The target is a MoaD/ThiS family protein from Heimdallarchaeum, possibly just one domain of it.

Target sequence: MNIKEYAALQILFHPSIPISQKKMEKRVKKGLTIGQALIETLKENEEAFNYLVKNEKIRPGFLILNNKIELKTTGKLESKIEGDLTIRIIPISHGG

Starting nanobody, numbered sequentially along the chain: EVQLVESGGGLVQAGGSLRLSCVASGIDGPLFLMAWYRQPPGNERDWVATIVGSIILYADSVKGRFTVSRDNAKNTLYLQMNSLEPEDTATYYCWDDFEEIWGQGTLVTVSS

Folding the sequences together gives this model.
Amino acid sequence: MNIKEYAALQILFHPSIPISQKKMEKRVKKGLTIGQALIETLKENEEAFNYLVKNEKIRPGFLILNNKIELKTTGKLESKIEGDLTIRIIPISHGG
Amino acid sequence: EVQLVESGGGLVQAGGSLRLSCVASGIDGPLFLMAWYRQPPGNERDWVATIVGSIILYADSVKGRFTVSRDNAKNTLYLQMNSLEPEDTATYYCWDDFEEIWGQGTLVTVSS
């Protein structure tokens, strides 16, 4: 495995998300989109995948943040991974 | 360096109200992702509320009774607590998610 071909992806789940594991890490291949890498990583935790993903996409009703940038509304989920990153997933109450 | 200082805790009778403040220093720009937690005596620290940008989330146990607000000019996060019950007794903590720091906490005691 060539370390320069991979980056560390960390996912932090907001405490209101009912997933017992609050943090996930996976080394992902550079050149994947952030969206693709998120789905691949979430698949490794059945609880997280079932809660967050439908039809190979993150369900509506969640913010997906890299630092202060919301990746869905800015189109950044289609950006390619070029280095290590930390993604925060935060639910948005949509009818609450 | 970022620091968080909570204040406004105290002793209050059931049914009463308190307003907590969390003053953040050393932050450039507006408060973005912050939260209130509480630790009841002898228990784990529990999530209470989160503010992220303009969105505010509440734990079910406090929804409708507690309100979070922010004053960006003062770098201050507030927690207005109404209709307090004895089970709200706890040390209340402010949390800055990006800086990963806690405040010192402020004790709230609700007497029956």

All structures and binding effects here are computed, and none has been measured.

## Round 1: Phe32His

The first mutation is Phe32His, in the binder's CDR1, where the phenylalanine rests against the target's Lys68. The way I see it, the swap is a non-event for predicted binding, and the starting design remains the running best. Histidine only grazes Lys68, which suggests that close contact here adds little.

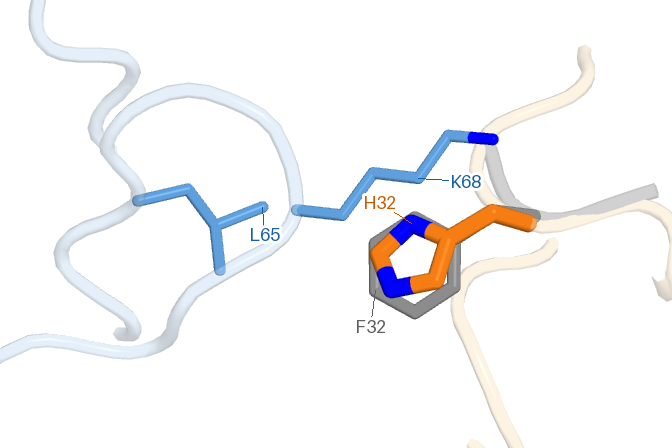
Phe32His beside the target's Leu65 and Lys68, with the old side chain in gray, the new one in orange and target residues in blue. The close-ups each come from a single predicted structure, whose polar contacts are dashed; the discussion ignores those that don't recur across predictions.

## Round 2: Phe32Ile, Leu33Gln and Phe98Asp

Phe32Ile and Leu33Gln replace CDR1 residues that touch the target's Lys68 and Ile90, respectively. Phe98Asp replaces a CDR3 ring lying against the target's Asn67, Lys68 and Arg88. Where these mutations are made, predicted affinity plunges.

No reliable bound structure emerges. Trading two hydrophobic contacts for polar groups could be costly, but the three effects can't be separated.

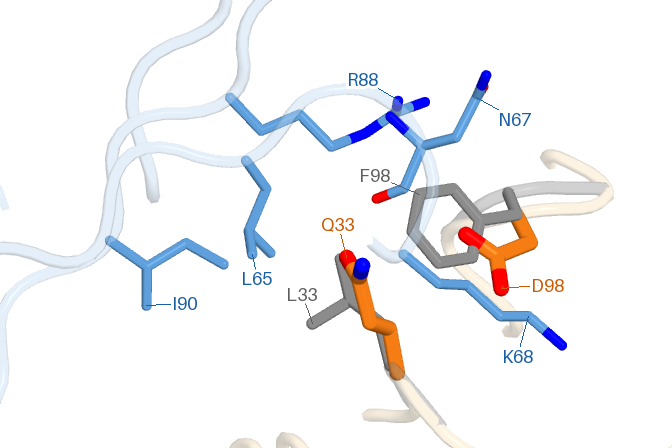
Leu33Gln and Phe98Asp overlaid on the earlier pose, with the target's Asn67, Lys68, Arg88 and Ile90.

## Round 3: Val52Ile

Val52Ile adds one carbon to a CDR2 residue that sits against Leu63 and Ile90, both on target strands. Predicted binding by this variant trails that of the running best, so valine stays.

Isoleucine keeps the Ile90 contact but loses Leu63. The chemistry is still hydrophobic, so the larger shape may simply fit less well.

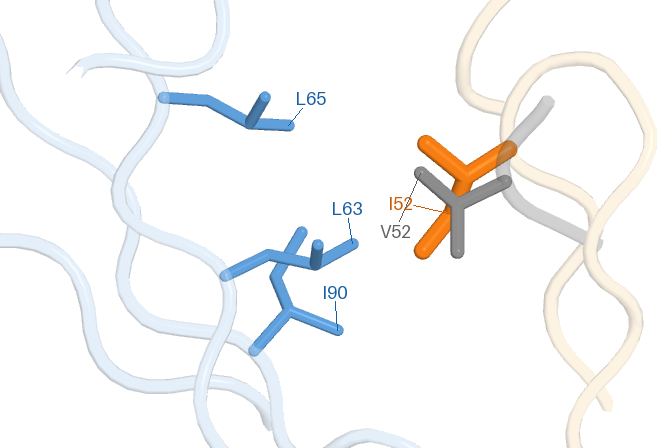
Val52Ile with the target's Leu63, Leu65 and Ile90.

## Round 4: Phe98Met

Phe98Met puts a flexible chain in place of the ring that meets the target's Asn67, Lys68 and Arg88. I read this as a gain for predicted binding, and the variant becomes the running best.

Methionine holds on to Asn67 and Arg88 while letting go of Lys68. Perhaps it settles between these polar side chains more easily than a rigid ring does.

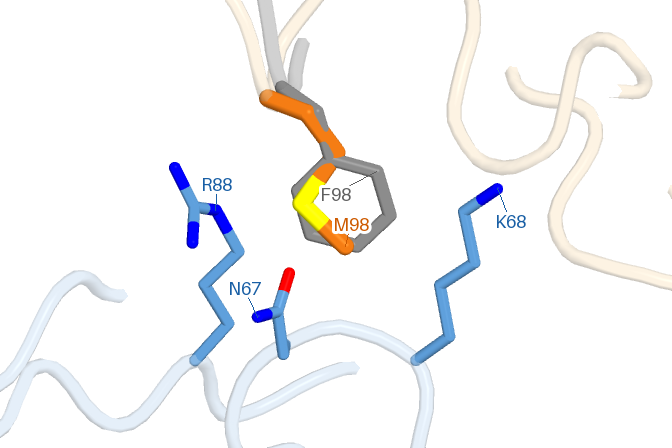
Phe98Met with the target's Asn67, Lys68 and Arg88.

## Round 5: Phe32Leu, Val52Ser and Leu57Phe

Phe32Leu removes the ring beside the target's Lys68. In CDR2, Val52Ser alters the contact with the target's Leu63 and Ile90, and Leu57Phe the contact with its Pro91. With all three in place, modelled affinity falls sharply.

The complex can't be placed with confidence. Serine may suit its greasy neighbors poorly, or phenylalanine may crowd Pro91, but neither is tested alone.

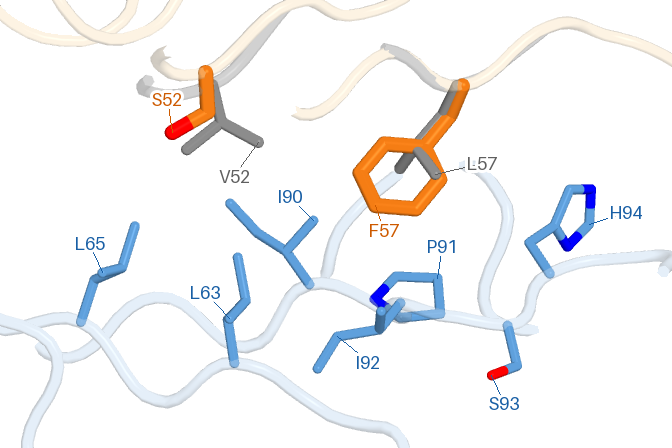
Leu57Phe and Val52Ser overlaid on the earlier pose, with the target's Leu63, Ile90 and Pro91.

## Round 6: Thr50Gln, Ile55Ser and Glu100Asp

Thr50Gln lengthens a CDR2 residue that leans on the target's His14 and hydrogen bonds to it. Ile55Ser, also in CDR2, shrinks one touching the target's Leu63, and Glu100Asp shortens a CDR3 acid that only brushes its Arg88. Computed binding lags far behind that of the running best.

There is no trustworthy pose to inspect. Disturbing His14 and removing hydrophobic cover from Leu63 are both plausible causes.

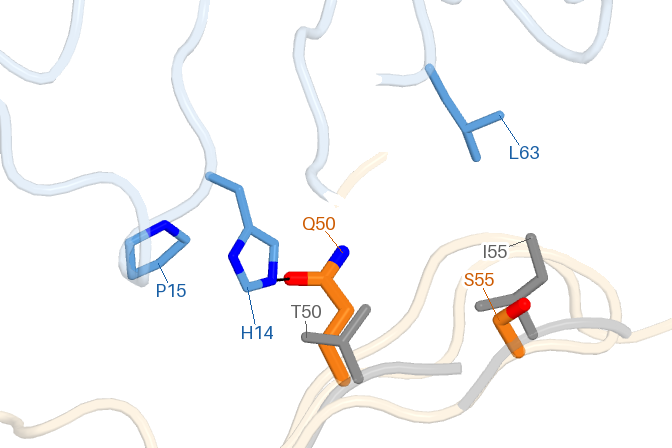
Thr50Gln and Ile55Ser with the target's His14, Pro15 and Leu63.

## Round 7: Phe32Met, Leu33Met and Leu57Lys

Phe32Met, Leu33Met and Leu57Lys change the binder's partners for the target's Lys68, Ile90 and Pro91, in that order. As I see it, the trio is a large loss for predicted binding.

The binding mode becomes uncertain. Lysine brings a charge to a nonpolar contact, making it a natural suspect, though the methionines could also contribute.

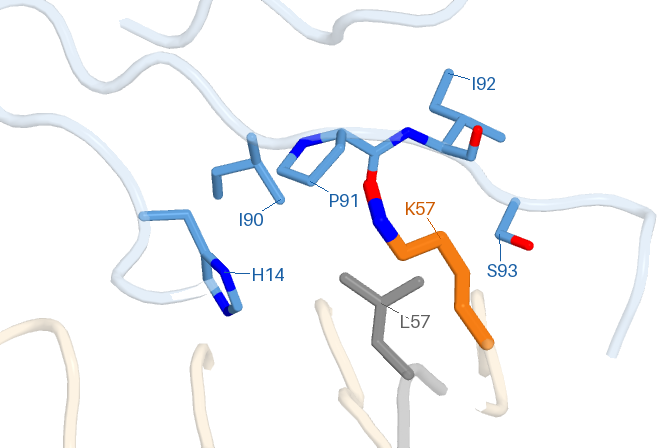
Leu57Lys with the target's His14, Ile90, Pro91, Ile92 and Ser93.

## Round 8: Asp97Gln

Asp97Gln neutralizes a CDR3 residue that lies against the target's Arg88, forming both a salt bridge and a backbone hydrogen bond with it. Where this mutation is made, expected affinity drops steeply.

No dependable pose remains. Glutamine can hydrogen bond but cannot balance arginine's positive charge, so the missing salt bridge is the likely cause.

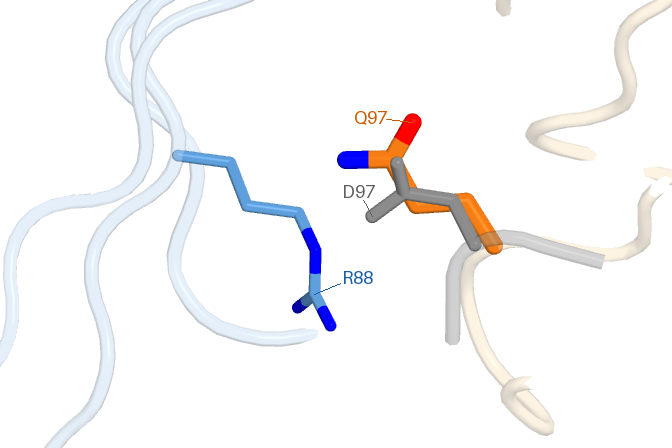
Asp97Gln with the target's Arg88.

## Round 9: Asp97Phe

Asp97Phe offers the target's Arg88 an aromatic ring in place of its acidic partner. Predicted binding by this variant falls far short of the running best.

Again the docking is unresolved. Rings can stack against arginine, but that apparently doesn't replace a negative charge here.

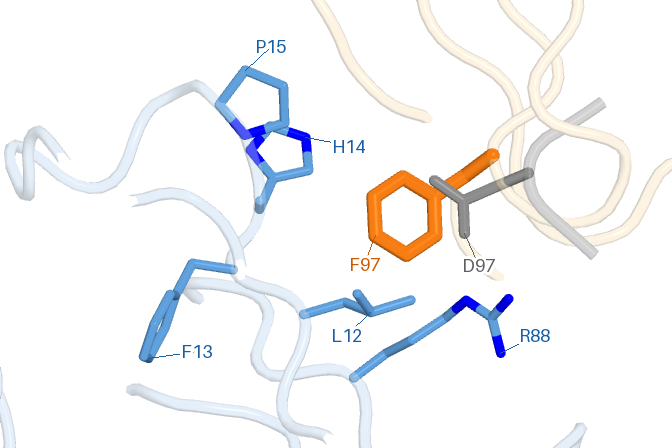
Asp97Phe with the target's Leu12, His14, Pro15 and Arg88.

## Round 10: Thr50Tyr

Thr50Tyr swaps the small residue hydrogen bonded to the target's His14 for a large aromatic one. To my eye, this is a major loss for modelled binding.

The variant finds no convincing position on the target. Tyrosine still has a hydroxyl, but carries it much farther from the backbone, probably too far to make the same bond.

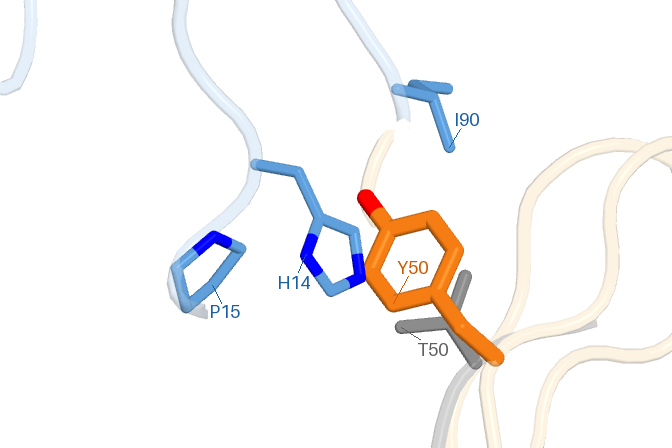
Thr50Tyr with the target's His14, Pro15 and Ile90.

## Round 11: Leu57Ile

Leu57Ile moves the branch point of the side chain resting on the target's Pro91. With this mutation, predicted affinity is essentially preserved, and the running best is unchanged.

Isoleucine keeps Pro91 and also reaches the target's His14 and Ile92. The extra contacts bring no clear benefit, so either aliphatic shape seems adequate.

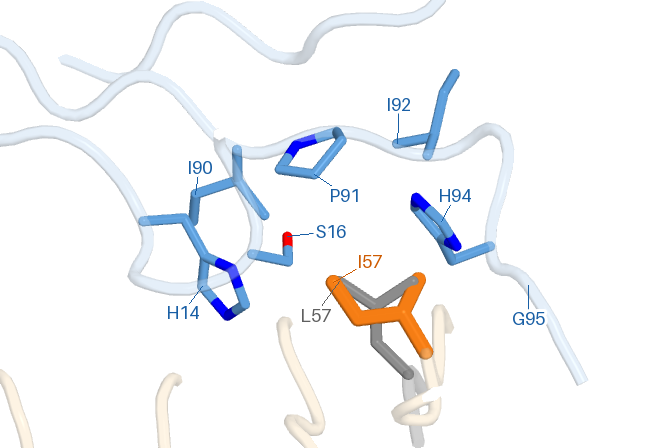
Leu57Ile with the target's His14, Ile90, Pro91 and Ile92.

## Round 12: Leu57Phe, Asp97Leu and Glu100Asp

Leu57Phe enlarges the residue on the target's Pro91, Asp97Leu removes the acid paired with its Arg88, and Glu100Asp trims the one at Arg88's fringe. Computed binding is far weaker than that of the running best.

No pose is well supported. Given rounds 8 and 9, losing the charge at binder position 97 could be enough, which leaves the other two mutations hard to judge.

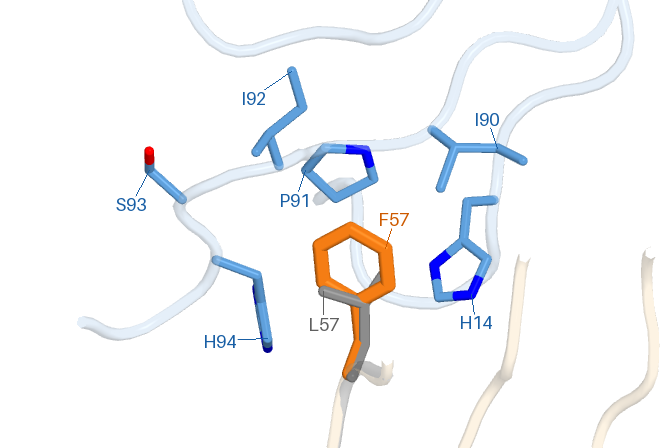
Leu57Phe overlaid on the earlier pose, with the target's His14, Ile90, Pro91 and Ile92.

## Round 13: Thr50Gln

Thr50Gln returns on its own, replacing the binder's hydrogen bond partner for the target's His14. The way I see it, this is a severe loss for predicted binding.

The bound arrangement is again unclear, and this mutation alone could account for round 6. Like tyrosine, glutamine can hydrogen bond but is longer than threonine, suggesting that the site needs a polar group at short reach.

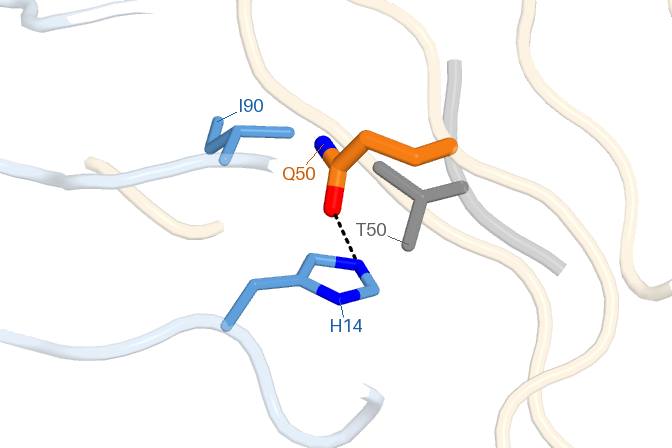
Thr50Gln with the target's His14 and Ile90.

## Round 14: Thr50Ala, Tyr58Trp and Asp97Ser

Thr50Ala removes the hydroxyl beside the target's His14, and Asp97Ser the charge facing its Arg88. Tyr58Trp changes a CDR2 residue with no consistent target contact. Where these mutations are made, modelled affinity collapses.

No credible complex appears. Giving up two polar anchors at once is the likely problem, and tryptophan's own effect is unknown.

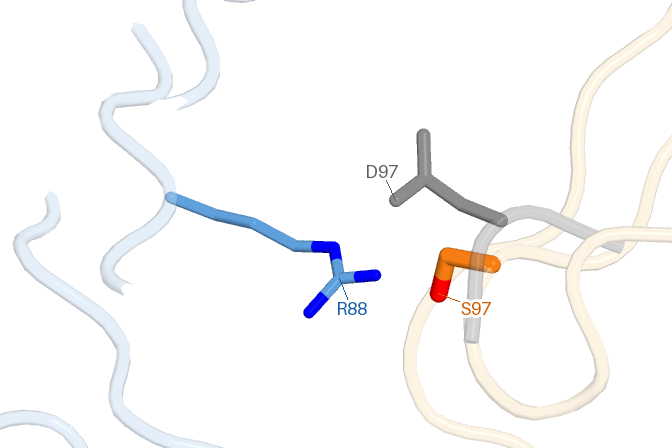
Asp97Ser overlaid on the earlier pose, with the target's Arg88.

## Round 15: Leu33Lys

Leu33Lys puts a positive charge where the binder's leucine touches the target's Ile90. Predicted binding by this variant trails the running best by a wide margin.

Its pose can't be pinned down. A charged amine is probably unwelcome against hydrophobic Ile90, particularly with the target's positive Arg88 nearby.

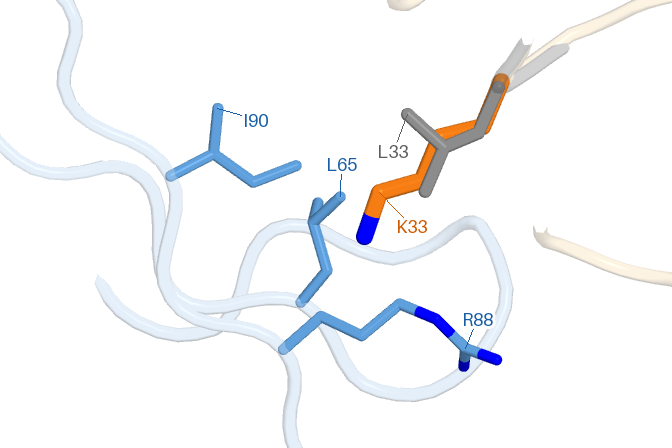
Leu33Lys overlaid on the earlier pose, with the target's Leu65, Arg88 and Ile90.

## Round 16: Leu33Tyr

Leu33Tyr gives that same contact with the target's Ile90 an aromatic ring. I count this as a gain for predicted binding, and it joins Met98 in the running best.

Tyrosine touches both Ile90 and Arg88, and a broad, uncharged ring plausibly suits both neighbors. The interface also shifts elsewhere: the binder's Leu57 picks up the target's His14, while its Val52 loses Leu63 and Ile90. Those valine contacts therefore seem dispensable once tyrosine is present.

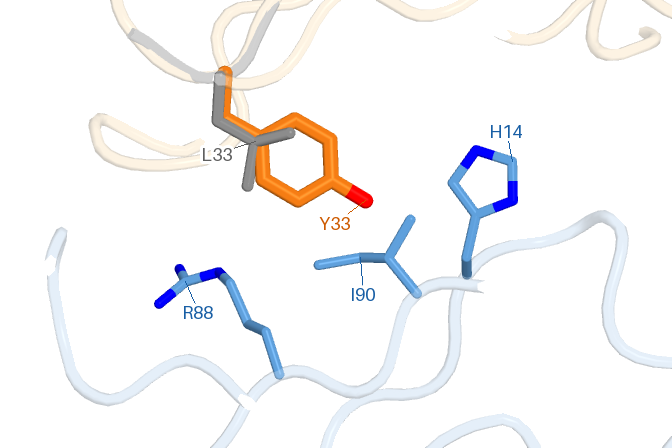
Leu33Tyr with the target's His14, Arg88 and Ile90.

## Round 17: Ile55Val, Asp97Glu and Glu100Lys

Ile55Val shortens a residue that now rests on the target's Ile92. Asp97Glu lengthens the acid bridging to the target's Arg88, and Glu100Lys reverses a charge that only skims that arginine. With these mutations, computed affinity climbs, and all three enter the running best.

Val55 sits against the target's Leu63. Glu97 keeps the salt bridge, though not the backbone hydrogen bond, consistent with charge being what matters there. Lys100 puts a positive charge near Arg88, which would normally be unfavorable. The contacts don't readily explain the gain, and no one mutation can take the credit.

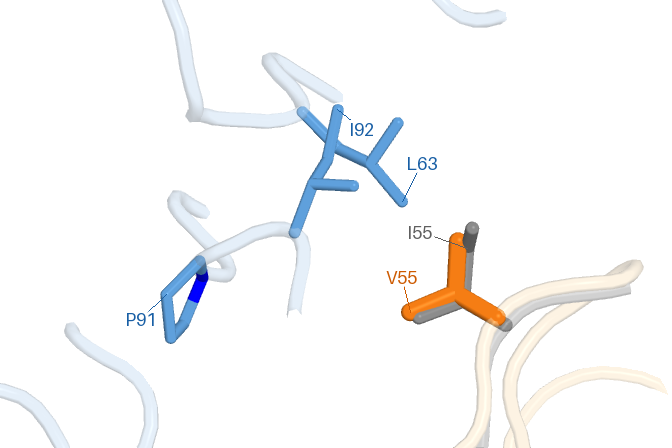
Ile55Val with the target's Leu63, Pro91 and Ile92.

## Round 18: Tyr33Trp, Val55Arg and Glu97His

Tyr33Trp enlarges the ring on the target's Arg88 and Ile90, Val55Arg puts a charge by its Leu63, and Glu97His replaces the acid paired with Arg88. Predicted binding falls far below that of the running best.

No reliable pose is found. Losing the acid fits the earlier pattern at position 97, though tryptophan's bulk and the new arginine may add to the damage.

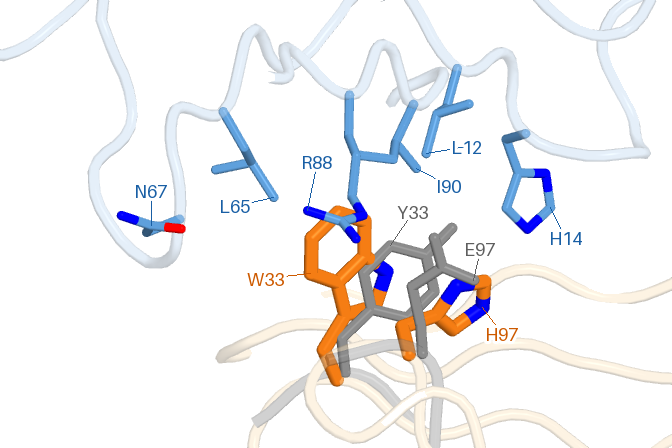
Tyr33Trp and Glu97His overlaid on the earlier pose, with the target's His14, Leu65, Arg88 and Ile90.

## What this target wants

The best design overall comes from round 17 and carries Leu33Tyr, Ile55Val, Asp97Glu, Phe98Met and Glu100Lys. It is predicted to bind far better than the starting nanobody, with a confidently modelled interface.

Final sequence: EVQLVESGGGLVQAGGSLRLSCVASGIDGPLFYMAWYRQPPGNERDWVATIVGSVILYADSVKGRFTVSRDNAKNTLYLQMNSLEPEDTATYYCWDEMEKIWGQGTLVTVSS

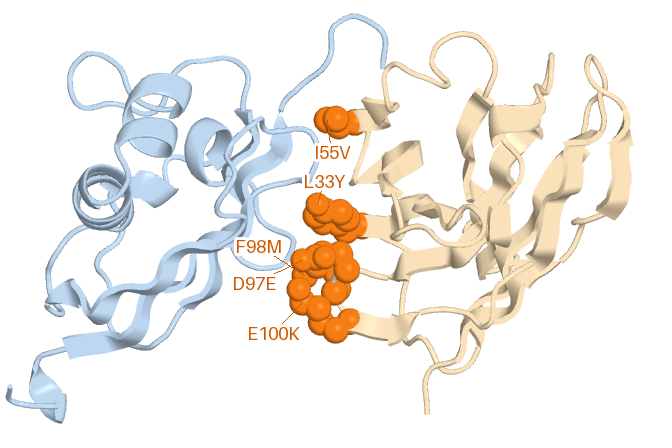
The final complex, with the target in pale blue, the binder in pale orange and side chains that differ from the start as orange spheres.

The predictions favor two polar anchors. One is an acid, aspartate or glutamate, at binder position 97, paired with the target's Arg88. The other is the compact Thr50, hydrogen bonded to the target's His14. The binder's framework Trp47 also covers the target's His14, Pro15 and Ser16, though it is never varied.

Around those anchors, the predictions favor uncharged packing: tyrosine at binder position 33 against the target's Arg88 and Ile90, methionine at 98 against its Asn67 and Arg88, and leucine or isoleucine at 57 over its Pro91. Val55 covers the target's Leu63, but neither it nor Lys100 is tested alone. Binder position 32, near the target's Leu65 and Lys68 in the final model, accepts phenylalanine or histidine in the starting design.

The predictions argue against removing the negative charge at 97, putting a longer side chain at 50, placing lysine at 33, or enlarging Val52 to isoleucine.